The surface this nanobody covered on its target, a bacterial HIT domain-containing protein, was a hydrophobic patch assembled from helix, strand and loop residues, with charged and polar side chains around it. Nothing was measured at the bench: the structures and all effects on binding were computed.

Target sequence: MNDCPFCWIAAGHLSAHHVLQDEHTLAFLDIRPATPGHTLVIPRTHARDLWDITQERHGQVAAMVHRVAALLKAALAPEGLNVRHNTGRAAGQDVPHYHVHVVPRRTGDGLRPGWTPPPAPPQELEQVLARITQAR

Starting nanobody (VHH): EVQLVESGGGLVQPGRSLTLSCAASGSISDSDIMGWYRQAPGKQRELVAAILADSTYYADSVKGRFTISRDNAKNSIYLQMNSLRPEDTALYYCARWEGYSMENIYWGQGTQVTVSS

The two are predicted to dock like this:
């Protein structure tokens, strides 16, 4: 049942271009990078997504993301970084193993700029907040 | 349209060997995972073996008996199956990922392997 390529990499079955690693986490280059240095950071223990990963393992990944960001700054001198995780197919998740993208950015790199949605009416914000508060 | 064409299946006795081939209609890349799945009657499709560049993964049930290989010049991958057992009976599919993506797996039509006395 183990179709997860990131589990294969973490177990040493598939090769990868390793950036950093420690006991709990692994960072390696995406093989179809958005920009040079596009790095993926994963827990070694399988967790499907943000809803599945434990708080402890999530924190370990976040610490490795910070280390990777510092290393990419020193090595590549990017003008910026995107740090992203996608949970669920609707958000664009395409590997069911929690992973964080660290993507170096430069002016003119051809990636899509962010969007600027219109403001929401205050009543819509209040209604959404009430629903969220009820679930606490 | 990407085409994957499997061949080499057949009826064999237990303990014997077969080699499966999968030819791709376009160039294959070391940046894409390719592999073999199988589906026995009434069961879900399961991974058998995968290859990325020179590294390989095998399901526990086939380790030591099956070998996946790649020939980029021929746009092909192969599955050498040794010491075949009746439980290896299945329809074997070639598969191609785009990079690491599990949402864009391309499948062949399958080749039947039947292991029976």
């Amino acid at each position: 049942m183990n179709d997860c390529p990131f589990c294969w990499i973490a177990a040493g079955h598939l090769s990868a271009h390793h950036v950093l690693q420690d006991e709990h986490t692994l960072a390696f280059l995406d093989i179809r990078p958005a920009t040079p240095g596009h790095t993926l950071v994963i827990p070694r223990t399988h967790a499907r997504d943000l809803w599945d990963i434990t708080q402890e393992r999530h924190g370990q990944v976040a610490a490795m993301v910070h280390r990777v960001a510092a290393l990419l700054k020193a090595a590549l001198a990017p003008e910026g970084l995107n740090v992203r995780h996608n949970t669920g197919r609707a958000a664009g998740q395409d590997v069911p193993h929690y992973h964080v993208h660290v993507v170096p950015r430069r002016t003119g790199d051809g990636l899509r700029p962010g969007w600027t949605p219109p403001p929401a009416p205050p009543q819509e914000l209040e209604q959404v907040l009430a629903r969220i508060t009820q679930a606490r | 349209e990407v085409q994957l064409v499997e061949s080499g299946g057949g009826l064999v006795q237990p303990g014997r060997s077969l080699t499966l081939s999968c030819a791709a209609s376009g160039s294959i890349s070391d940046s894409d995972i390719m592999g073999w799945y199988r589906q026995a009657p009434g069961k879900q499709r399961e991974l058998v073996a995968a290859i990325l560049a020179d590294s390989t993964y095998y399901a526990d049930s086939v380790k030591g008996r099956f070998t996946i290989s790649r020939d980029n010049a021929k746009n092909s991958i192969y599955l050498q199956m040794n010491s075949l057992r009746p439980e290896d009976t299945a329809l074997y599919y070639c598969a191609r990922w785009e990079g690491y993506s599990m949402e864009n797996i391309y499948w062949g039509q399958g080749t039947q392997v039947t292991v029976s006395s």

Numbering here is sequential along each chain and follows no antibody scheme. In the starting model, the binder's CDR3 set Y100 against target P5, F6, I9, F28, I31 and L40. Binder L47, A50, Y57 and W97 gathered around target W8, and CDR2 also ran along the target's H13 to S15 loop. Each step made one swap in the current lead, meaning the best design so far.

The likely effect of Y57D, in CDR2, was weaker predicted binding than the starting design's. The tyrosine had rested against target W8 and H13. Aspartate hydrogen-bonded to H13 and touched target M1, but lost W8, suggesting that a new polar contact was poor compensation for uncovering the tryptophan. The starting design stayed the lead.

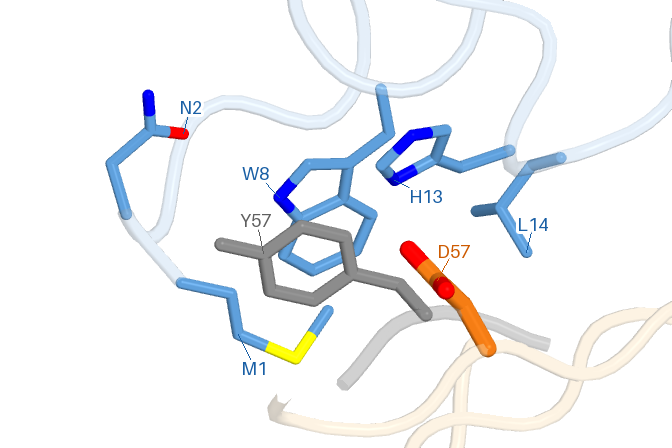
Y57D, with the old side chain in gray, the new one in orange, and target M1, N2, W8, H13 and L14 in blue. Each close-up shows one of several predicted models, with close polar atoms joined by dashes; the discussion ignores those that don't recur across predictions.

The S55Y variant was predicted to be a far weaker binder than the current lead. This CDR2 serine lay against target L14 and S15, hydrogen-bonding to both the backbone and side chain of S15. With tyrosine, the complex could not be modelled reliably. Plausibly the ring was too large for such a close approach.

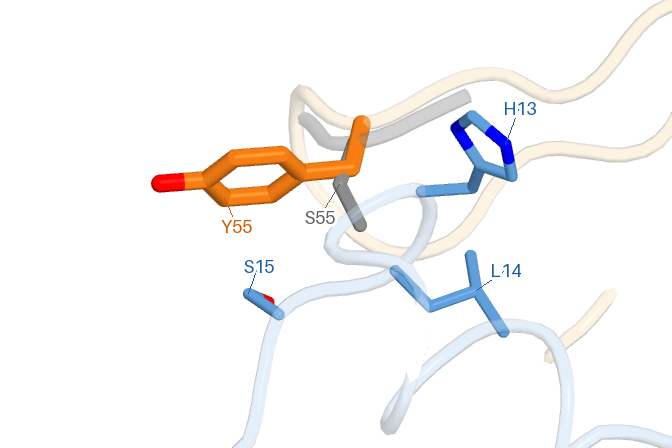
S55Y beside target H13, L14 and S15.

S101F, in CDR3, rendered the binder much less potent at binding in the prediction. The serine had nestled against target D94, and the phenylalanine variant found no dependable placement. A bulky hydrophobic ring would seem a poor neighbor for that acidic loop residue.

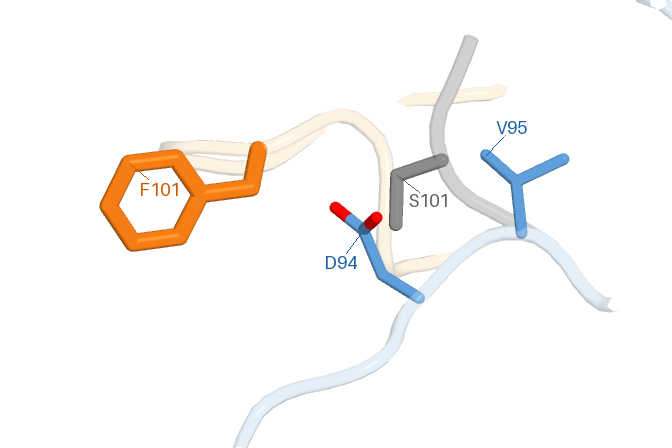
S101F laid onto the earlier design's pose, with target D94 and V95.

After S101Y, the binder showed a large loss in computed affinity relative to the current lead. Its orientation on the target was again uncertain. Tyrosine offers a hydroxyl, as serine does, so the trouble beside target D94 was more likely size than a missing polar group.

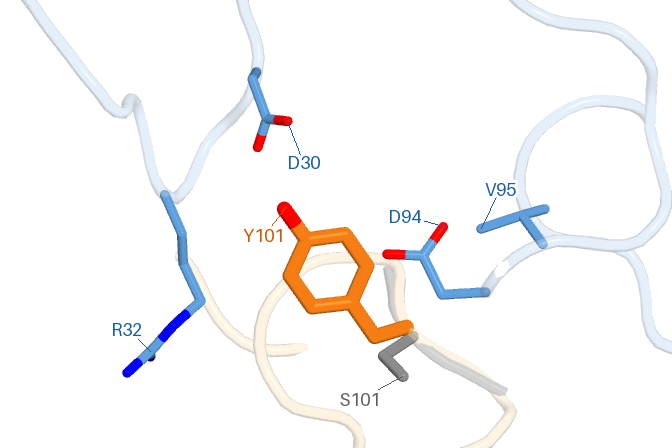
S101Y near target D30, R32, D94 and V95.

Given G99E, the variant was expected to fall far short of the current lead. This CDR3 glycine only grazed target I31 and R32. Glutamate might in principle have paired with that arginine, but no trustworthy complex emerged. The loop may have needed glycine's compactness or backbone freedom to position the neighboring Y100.

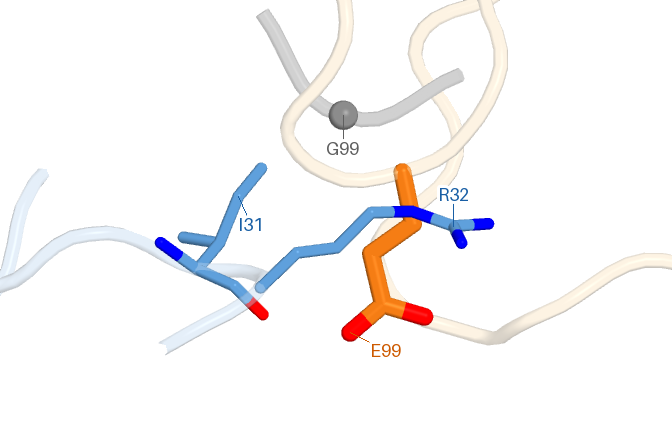
G99E superimposed on the earlier design's pose, with target I31 and R32.

The predicted effect of G99W was much weaker binding. Glycine's light touch on target I31 and R32 gave way to a complex too uncertain to interpret. With an acidic and an aromatic side chain both faring badly, the constraint looked geometric, and glycine stayed.

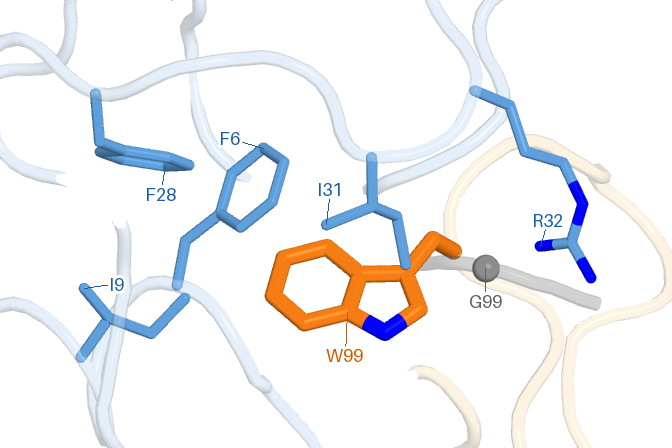
G99W with target F6, I9, F28, I31 and R32.

The E103Q variant was no different from the current lead in predicted binding. The CDR3 glutamate had formed a salt bridge with target R89 and leaned on D94. Glutamine kept the D94 contact and traded the bridge for a hydrogen bond to the backbone of target Q93, while binder L52 picked up target I31. These changes may have cancelled out, and the swap was not kept.

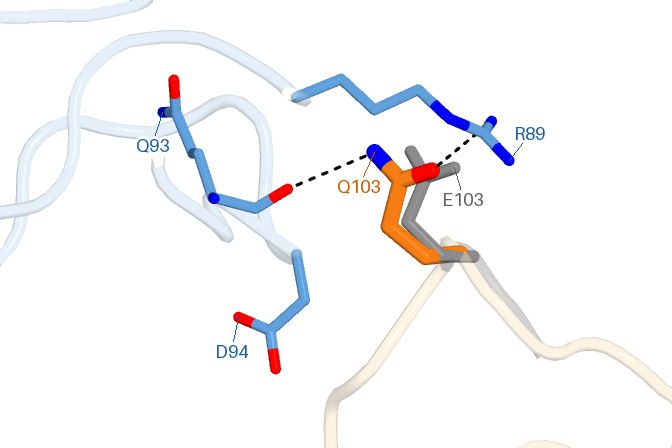
E103Q alongside target R89, Q93 and D94.

S31A, in CDR1, left the binder about equally potent at binding in the model. Serine had only brushed target I31, whereas alanine settled against it. A methyl group suits an isoleucine neighbor, but the added contact was apparently too small to matter, so the lead did not change.

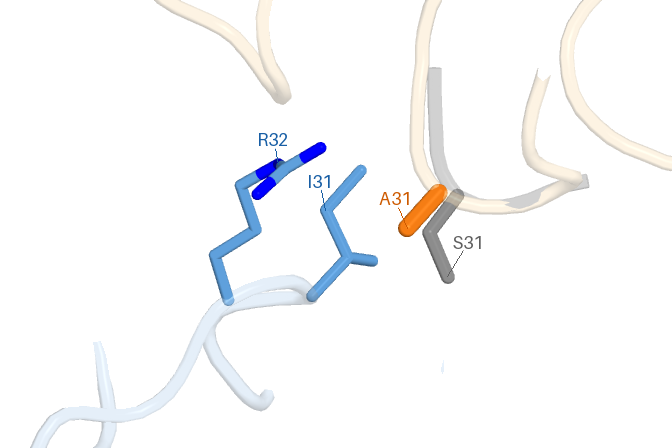
S31A next to target I31 and R32.

After L52V, the binder showed a loss in predicted affinity. Both side chains at this CDR2 position touched target L14, and the variant even gained a salt bridge from binder E98 to target R32, so the contacts did not explain the loss. Perhaps the shorter, beta-branched valine fitted less snugly. Leucine was retained.

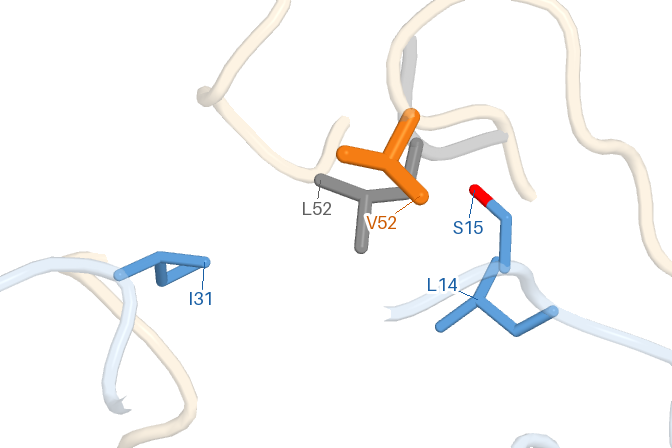
L52V with target L14, S15 and I31.

Given M102L, the variant was expected to roughly equal the current lead. Like methionine, leucine at this CDR3 position lay against target D3, P5 and P96 and made a backbone-to-backbone hydrogen bond with D94. Binder E98 also came into contact with target R32. One medium-sized hydrophobic residue seemed to stand in for the other, and methionine stayed.

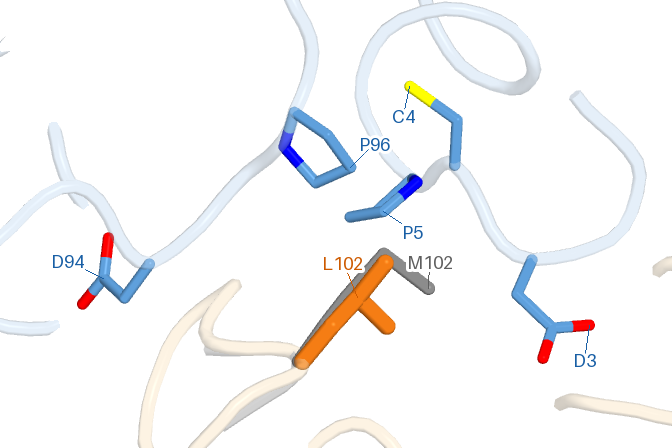
M102L among target D3, C4, P5, D94 and P96.

The likely effect of M102K was that modelled binding got neither stronger nor weaker. Lysine kept the contact with target P96 and the backbone bond to D94. It lost target P5 but formed a salt bridge with D3 and a hydrogen bond to that residue's backbone, while binder L52 gained target I31. Polar gains may have balanced lost hydrophobic packing. The lead was unchanged.

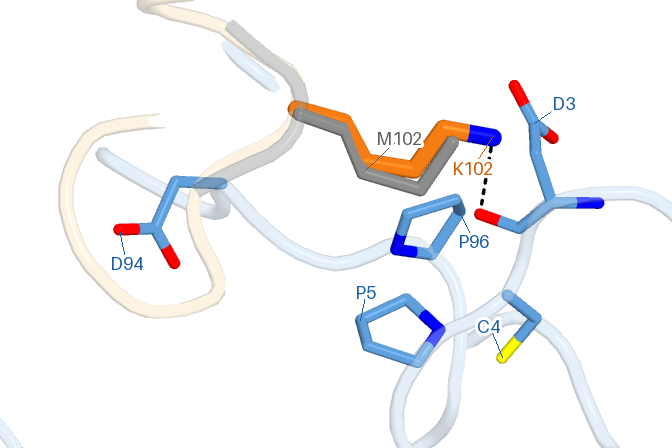
M102K with target D3, C4, P5, D94 and P96 around it.

The Y57P variant was predicted to be a stronger binder than the current lead. Where tyrosine had touched target W8 and H13, proline touched W8 and L14. Unlike aspartate, it preserved a nonpolar contact with the tryptophan, and its ring may also have stiffened CDR2. Farther away, binder I33 met target I31, and binder E98 both packed against target R32 and formed a salt bridge with it, so some of the benefit may have come from the whole interface settling differently. This variant became the lead.

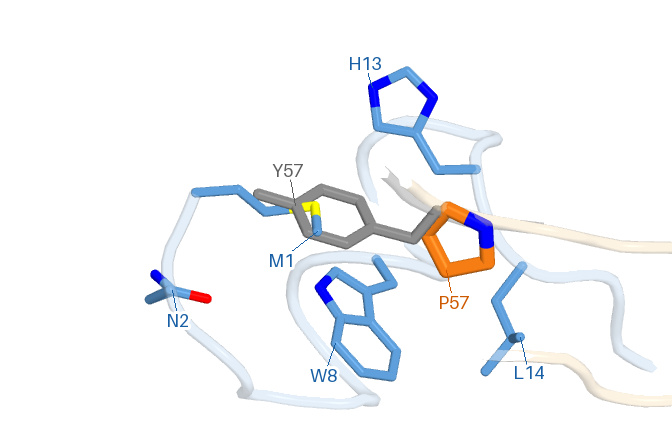
Y57P with target M1, N2, W8, H13 and L14.

I33L, made on top of Y57P, rendered the binder more potent at binding in the prediction. The CDR1 isoleucine had rested on target I31, while leucine reached target P5 and L14 instead. Binder M102 lost a contact with target C4. Leucine is the same size as isoleucine but branches farther from the backbone, which probably suited the shape of this hydrophobic patch better. Y57P/I33L was carried forward.

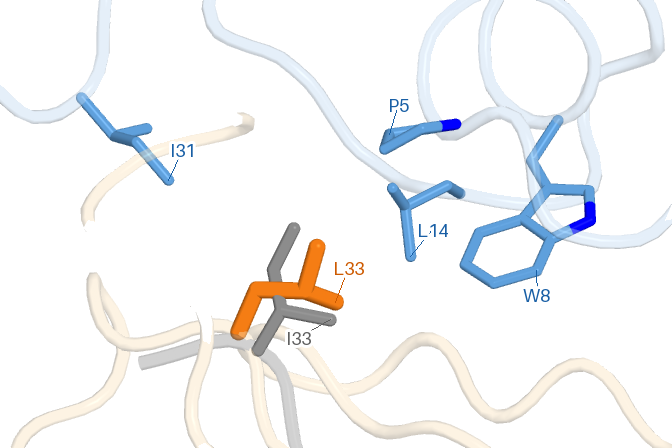
I33L amid target P5, W8, L14 and I31.

After G99A, the binder showed a large loss in computed affinity relative to the current lead. Alanine pressed against target R32, where glycine had merely skimmed I31 and R32, a change that hardly accounted for so large a drop. Taken with glutamate and tryptophan, it suggested that even a methyl group disturbed the shape or fit of CDR3.

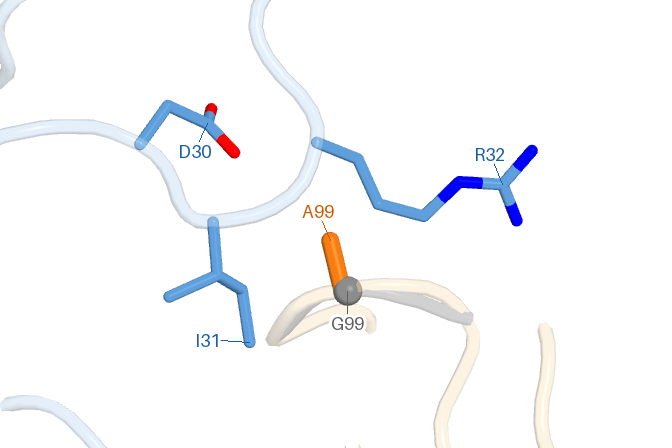
G99A beside target D30, I31 and R32.

Given M102Y, the variant was expected to bind far less well than the current lead. Methionine had fitted against target D3, P5 and P96, but the tyrosine variant could not be placed with any certainty. Since leucine and lysine had been tolerated, albeit in the starting design, the site probably accepted aliphatic chains more readily than a broad, rigid ring.

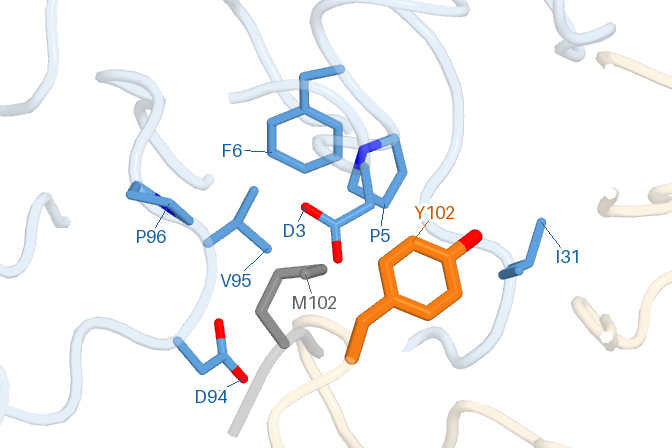
M102Y overlaid on the earlier design's pose, with target D3, P5, F6, I31, D94, V95 and P96.

The computed effect of S101V was far weaker binding. No reliable arrangement emerged to show what became of serine's contact with target D94. Valine is much smaller than phenylalanine or tyrosine, yet all three are larger than serine, which pointed to very little spare room here.

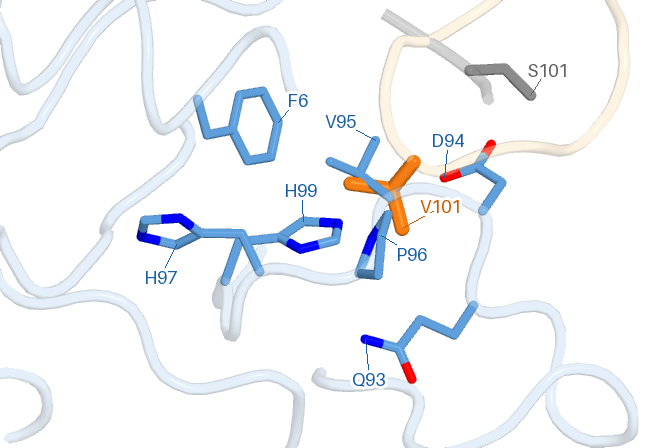
S101V laid onto the earlier design's pose, with target F6, Q93 through H97, and H99.

The S55V variant was modelled as a far weaker binder than the current lead. Valine touched target H13, L14 and S15, and its backbone hydrogen-bonded to S15, but it had no hydroxyl to reproduce serine's bonding. The surroundings shifted too: binder L33 gained target W8, binder Y37 packed against target D3 as binder L47 let go of it, and binder P57 moved from target L14 to H13. Together with S55Y, this suggested that a small hydrogen-bonding side chain mattered more than added packing. The swap was dropped.

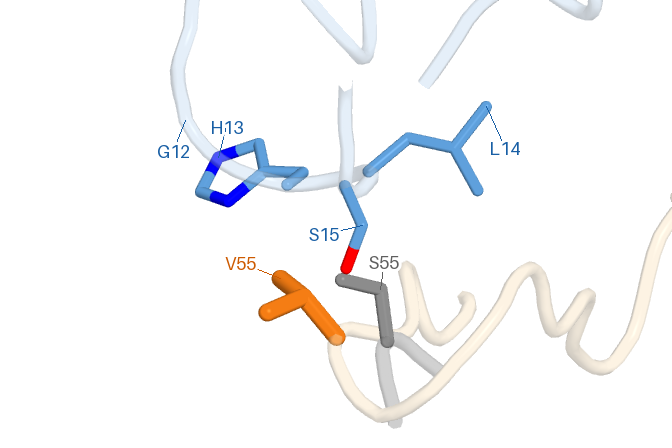
S55V along target G12, H13, L14 and S15.

The best design overall was I33L/Y57P, which had a confidently modelled interface and was predicted to bind better than the starting nanobody.

Final sequence: EVQLVESGGGLVQPGRSLTLSCAASGSISDSDLMGWYRQAPGKQRELVAAILADSTPYADSVKGRFTISRDNAKNSIYLQMNSLRPEDTALYYCARWEGYSMENIYWGQGTQVTVSS

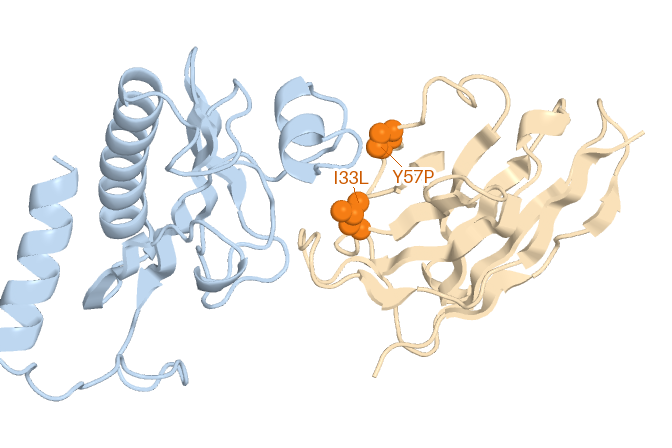
The whole final complex, with the target in pale blue, the binder in pale orange, and the changed side chains L33 and P57 as orange spheres.

For this target, the predictions favored well-fitted nonpolar side chains over the hydrophobic patch. Binder Y100 sat among target P5, F6, I9, F28, I31 and L40, and binder L47 and A50 covered target W8, although none of those three binder positions was varied. Proline at 57 spanned target W8 and L14, leucine at 33 spanned target P5 and L14, and leucine did better than valine at 52. The tight spots favored small residues: serine at 55 to hydrogen-bond with target S15, glycine at 99, and serine at 101 against target D94.

The polar rim looked more forgiving. In the final model, binder E98 and E103 paired with target R32 and R89, and binder Y37 hydrogen-bonded to target D3. Glutamine had served about equally at binder position 103, as had alanine at 31 and leucine or lysine at 102, where the backbone bond to target D94 persisted. What the predictions argued against was any side chain at 99, anything bulkier than serine at 55 or 101, tyrosine at 102, and aspartate at 57 in place of a nonpolar contact with target W8.